Swapping residues in an antibody Fv against a fibronectin-binding protein

The target is a fibronectin-binding protein from Rhodobacterales: MTHPFPTRREVLGSLLAAAVFAGAAAAQSISGSYRAEGRNPDGSTYSGTVQINDNGGVVEMNWQVGAQAYAGTGTRNGDVVWVDWGDTYPVVYVRMPSGELHGTWSNGRALERLIP

The starting Fv, with its heavy and light chains each numbered sequentially: VH: QVQLQESGPGLVKPSETLSLTCTVSGYSSIVQVFENWIRQPFGKGLEWMGYILGSTFTKFNPSLKNRVTISRDTSKNQFSLKLSSVTAADTAVYYCAREDRKEKKYYWGQGTTVTVSS VL: DIQMTQSPSSLSASVGDRVTITCRASQDVNGYLNWYQQKPGKAPKLLIYYADSLQSGVPSRFSGSGSGTDYTFTISSLQPEDIATYFCQQSYGTPYTFGGGTKLEIK

Every structure and binding outcome here comes from computation, and none has been measured.

Trial 1. With heavy S55H and heavy K102S included, the binder is predicted to track the starting design closely. Heavy S55 hydrogen-bonds to target E60, whereas histidine simply rests against it. Heavy K102 lies against target G86, while the shorter serine only grazes G86 and T7. Neither original contact looks indispensable, although one swap could be masking the other. The starting design remains the current lead.

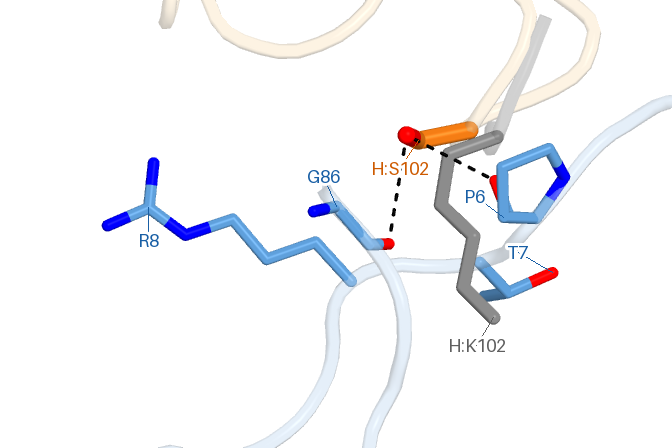
Heavy K102S near target T7 and G86, with the old binder laid onto the new pose, the old side chain in gray, the new one in orange and target residues in blue. Throughout, dashed lines are the polar contacts of just the one model drawn; the text follows the consensus of the predictions, so the two can differ.

Trial 2. The sequence containing light G93S is predicted to bind more tightly than the current lead. Glycine and serine both just brush target A67, so the contacts don't explain the gain. Serine allows fewer backbone conformations and may steady CDR-L3, where neighboring light Y92 meets target A67 and Q68. The swap is carried forward.

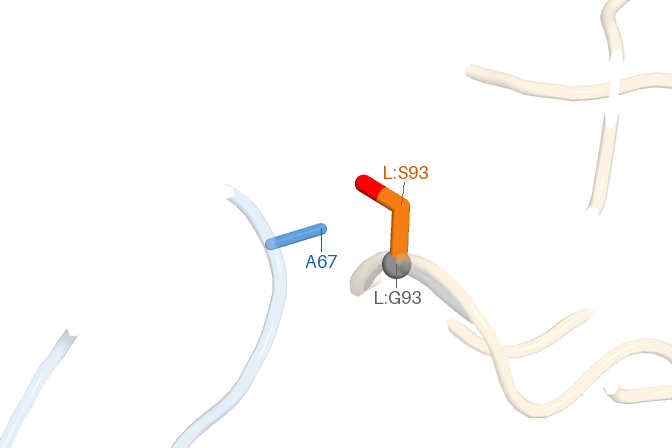
Light G93S beside target A67, with the old binder laid onto the new pose.

Trial 3. The computed verdict on light Y32F is essentially unchanged binding. Both rings sit against target Q68, which suggests that this CDR-L1 position works through its aromatic face and has little use for the hydroxyl. The current lead keeps its tyrosine.

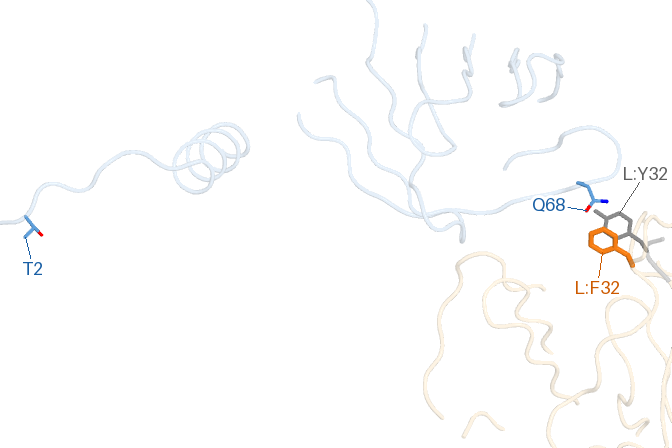
Light Y32F with target T2 and Q68.

Trial 4. As a variant of the current lead, heavy Y51F with heavy G54R is predicted to be a far weaker binder. Beforehand, these CDR-H2 residues make only glancing contact, heavy Y51 with target A69 and heavy G54 with target E60 and A71. The variant has no reliable pose, so its contacts can't be read. Arginine near a glutamate sounds attractive, but a long, charged side chain may be hard to accommodate against these strands. The lost tyrosine hydroxyl could also be responsible. Both swaps are dropped.

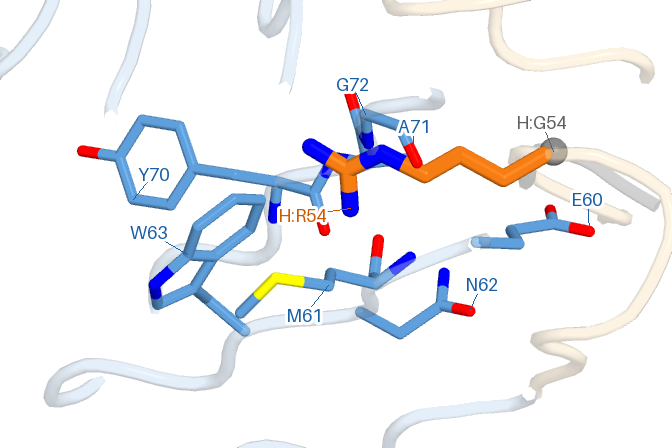
Heavy G54R near target E60, N62 and A71, with the variant laid onto the earlier design's pose.

Trial 5. Next come light N30D and light S93D, and predicted binding holds. Light position 30 has no persistent target contact as either residue. Aspartate at light 93 sits more fully against target A67 than serine does, but alanine offers its charge no partner. This edge of the interface seems to tolerate negative charge without rewarding it. The current lead stays.

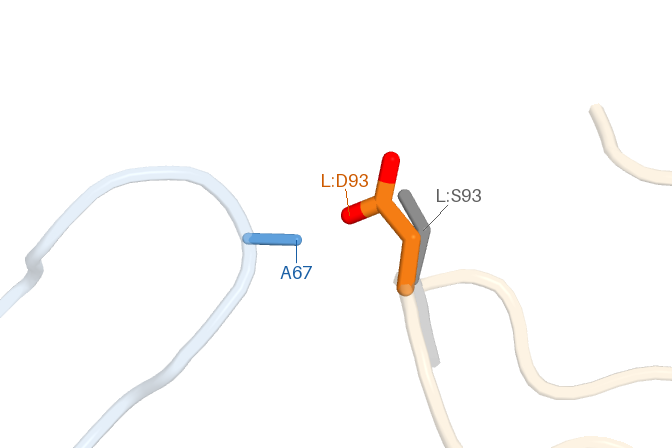
Light S93D beside target A67.

Trial 6. As long as heavy Q32Y is included, the binder is expected to fall far short of the current lead. The CDR-H1 glutamine lies along target Y70 and hydrogen-bonds to the backbone of target A71. Tyrosine gives up both contacts and settles against target G86, and a backbone hydrogen bond from heavy L53 to target N62 also disappears. The loss belongs to this one swap, probably because a slim, flexible amide can reach the strand's backbone where a rigid ring cannot. Glutamine stays.

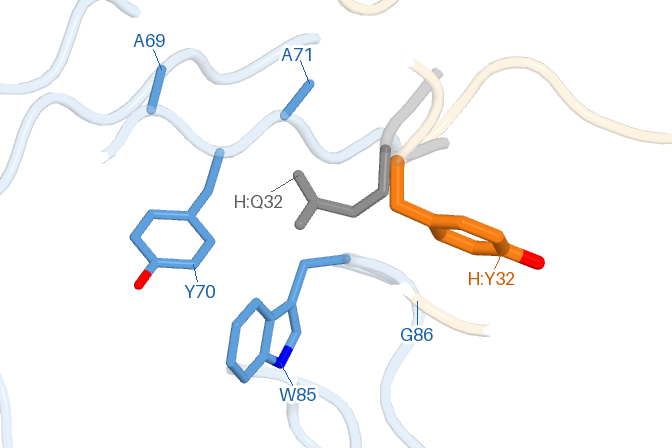
Heavy Q32Y among target Y70, A71, W85 and G86.

Trial 7. The sequence containing heavy G54L and heavy R101K binds more tightly in the prediction. Where glycine only skims target E60 and A71, leucine nestles against E60, A71 and T73. In CDR-H3, lysine brushes target Q68 just as arginine does. Heavy Q32 also gains a hydrogen bond to the backbone of target W85, and heavy F57 reaches target Q51. Leucine filling unused space is the likelier explanation, though the swaps aren't tested separately. It also shows that heavy 54 has room for a side chain, so bulk alone is unlikely to explain trial 4. Both swaps join the current lead.

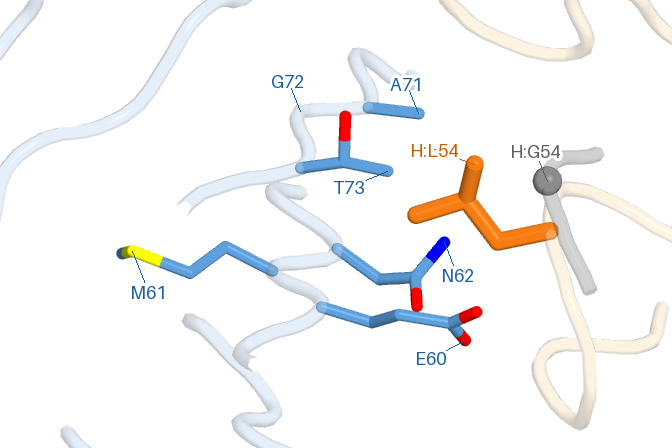
Heavy G54L with target E60, A71 and T73.

Trial 8. For heavy Q32Y together with heavy L53N, the computed verdict is sharply reduced binding. In the current lead, heavy Q32 contacts target Y70 and bonds to the backbones of A71 and W85. Heavy L53 covers target A69 and A71, with its backbone bonded to N62. The variant finds no dependable pose. Putting a polar amide over alanine methyl groups may hurt, but Q32Y is already damaging alone, so L53N can't be judged. Neither is kept.

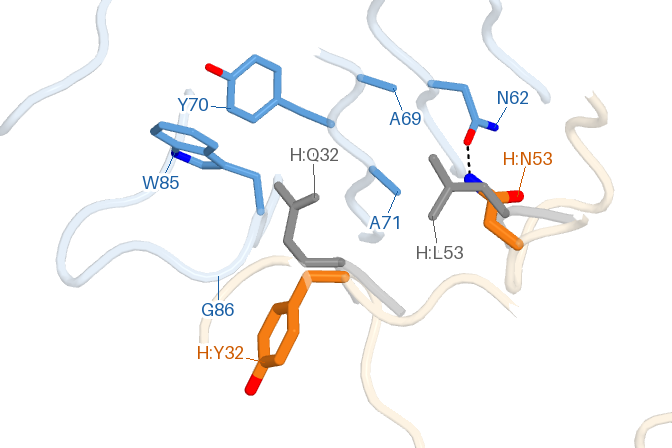
Heavy Q32Y and heavy L53N near target N62, A69, Y70, A71 and W85.

Trial 9. The variant with heavy F34Y and light Y92V is modelled as a much weaker binder than the current lead. Heavy F34 rests on target A69, which tyrosine hardly reaches. Light Y92 lies against target A67 and makes a backbone hydrogen bond to Q68, while valine holds no lasting contact. The binder shifts, giving heavy T56 contacts with target N53 and E60 but breaking the hydrogen bonds from heavy Q32 and L53. Either an added hydroxyl at a nonpolar contact or the loss of the light chain ring could start that slide. Both swaps are discarded.

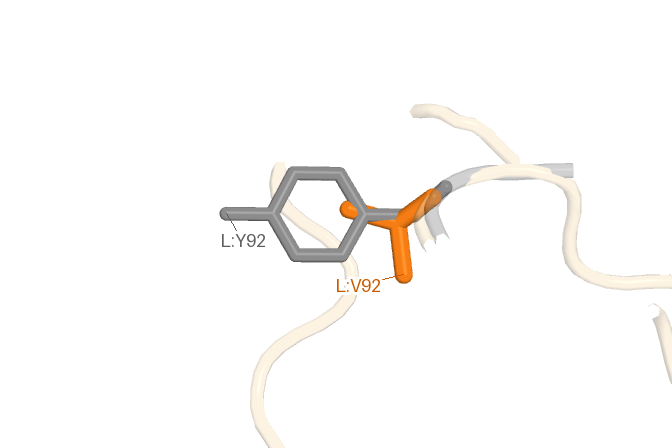
Light Y92V, with the old binder laid onto the new pose and no target residue close enough to be drawn.

Trial 10. With heavy V31A and heavy F57P, predicted binding worsens greatly. Heavy V31 sits against target T73 and W85, whereas alanine only skims W85 and its surroundings. Heavy F57 spans target Q51 and N62, and proline keeps only N62. Heavy L54 picks up target G72, but heavy L53 loses its bond to N62. Both swaps remove hydrophobic surface, and proline may also distort CDR-H2, so either could be at fault. The current lead stands.

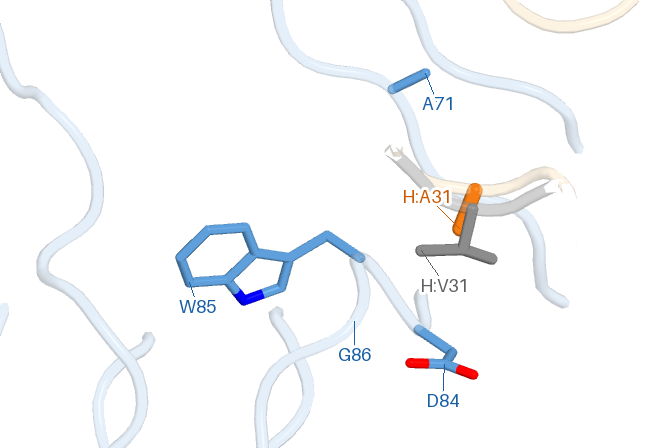
Heavy V31A near target A71, D84, W85 and G86, with the old binder laid onto the new pose.

Trial 11. A binder carrying heavy L53V and heavy S55D is expected to underperform the current lead badly. Before the swaps, heavy L53 covers target A69 and A71, and heavy S55 hydrogen-bonds to target E60 through both backbone and side chain. Afterward, no trustworthy pose emerges. Aspartate would put a negative charge beside E60, and repulsion would fit with histidine being tolerated there in trial 1. This pair alone can't clear the valine, however, and neither swap is adopted.

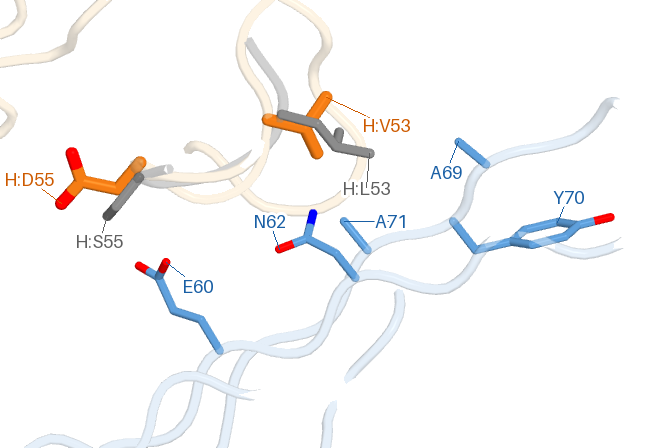
Heavy L53V and heavy S55D near target E60, N62, A69 and A71, with the variant laid onto the earlier design's pose.

Trial 12. The sequence containing heavy V31S and light Y32H is predicted to bind far more loosely. Serine loses valine's hold on target T73 and W85, and histidine keeps only a faint contact with target Q68. The binder moves: heavy F57 gains target N53 and E60, but heavy Q32 trades target Y70 for A71, heavy K102 leaves G86, and heavy L53 loses its bond to N62. Together with trials 3 and 10, this suggests that both positions prefer larger, less polar side chains, though the blame can't be divided. The current lead is unchanged.

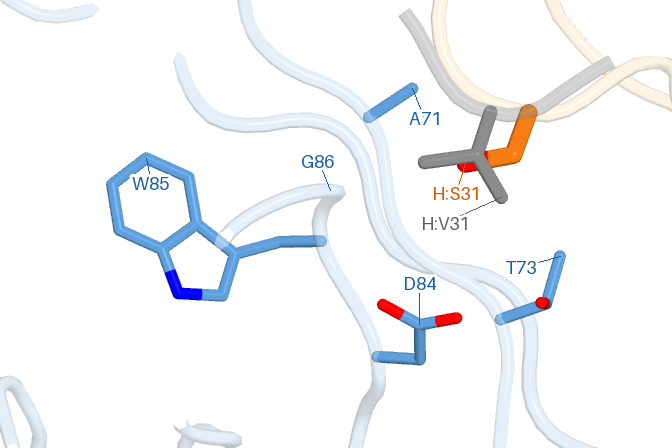
Heavy V31S near target T73, D84 and W85.

Trial 13. The computed verdict on heavy L53V with light S91N is improved binding. Valine keeps target A71 but gives up leucine's contact with A69 and the backbone bond to N62. Light 91 makes no sustained target contact as either residue. Meanwhile, heavy F34 gains target Y70, and heavy F57 gains target N53 and E60. The smaller valine may let these rings settle closer, or asparagine may act indirectly. Valine's tolerance here makes S55D the stronger suspect in trial 11. Both swaps enter the current lead.

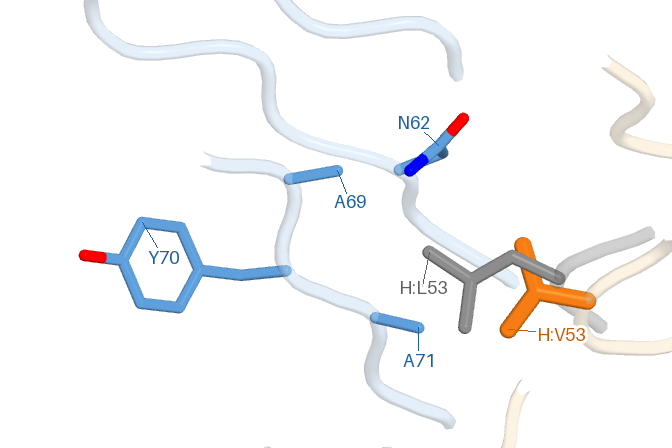
Heavy L53V with target N62, A69, Y70 and A71.

Trial 14. As a variant of the current lead, heavy V53I with light Y92E is predicted to be a far weaker binder. Isoleucine meets target A71 as valine does. Glutamate preserves tyrosine's contact with target A67 and its backbone bond to Q68, and even adds another hydrogen bond to Q68. Heavy F34 does lose target Y70, but the contacts hardly explain so large a drop. The extra carbon at heavy 53 may lift that ring away, or glutamate may pay a price for shedding water. Neither swap is kept.

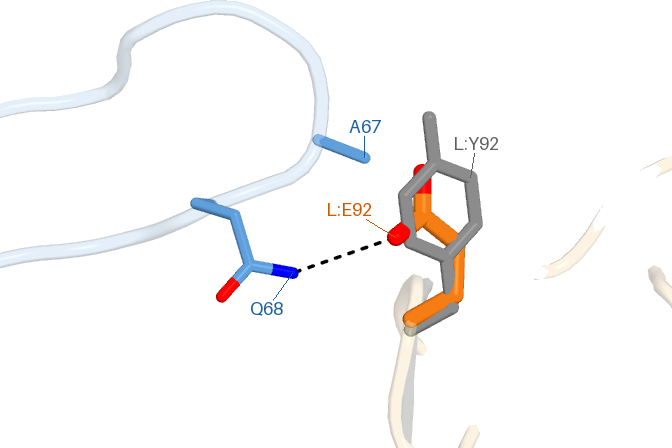
Light Y92E with target A67 and Q68, with the old binder laid onto the new pose.

The best design overall comes from trial 13 and carries heavy L53V, G54L and R101K with light S91N and G93S. It has a confidently modelled interface and is predicted to bind far better than the start.

Its sequence is: VH: QVQLQESGPGLVKPSETLSLTCTVSGYSSIVQVFENWIRQPFGKGLEWMGYIVLSTFTKFNPSLKNRVTISRDTSKNQFSLKLSSVTAADTAVYYCAREDKKEKKYYWGQGTTVTVSS VL: DIQMTQSPSSLSASVGDRVTITCRASQDVNGYLNWYQQKPGKAPKLLIYYADSLQSGVPSRFSGSGSGTDYTFTISSLQPEDIATYFCQQNYSTPYTFGGGTKLEIK

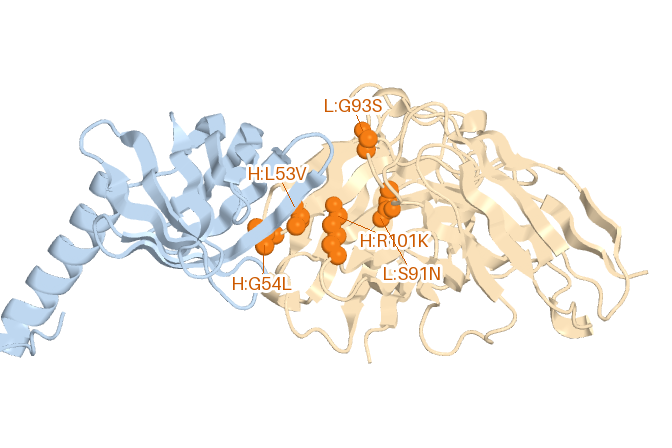
The whole final complex, with the target in pale blue, the binder in pale orange and side chains that differ from the start as orange spheres.

So what does this target want? The predictions favor a binder that covers its exposed strands with hydrophobic side chains and meets its backbone with slim polar ones. The clearest preference is glutamine at heavy 32, lying against target Y70 and bonding to the backbones of A71 and W85. Around it, they favor valine at heavy 31 against target D84 and W85, and phenylalanine at heavy 34 over A69 and Y70. In CDR-H2, the favored set is valine at heavy 53 on target A71, leucine at heavy 54 across E60, A71 and T73, and a ring at heavy 57 spanning Q51, N53 and E60 through N62.

Polar support in the final model comes from heavy S55 to target E60, heavy T56 to N53, heavy K59 to Q64, and heavy K101 and K102 to the backbones of A69 and G86. On the light chain, the predictions favor six-membered aromatic rings at 32 and 92 against target Q68 and A67, and serine over glycine at 93.

They argue most directly against tyrosine at heavy 32. The other warnings rest on paired swaps and are less certain: avoid an acid at heavy 55, arginine at heavy 54, tyrosine at heavy 34, shrinking heavy 31 or 57, and removing the ring at light 92.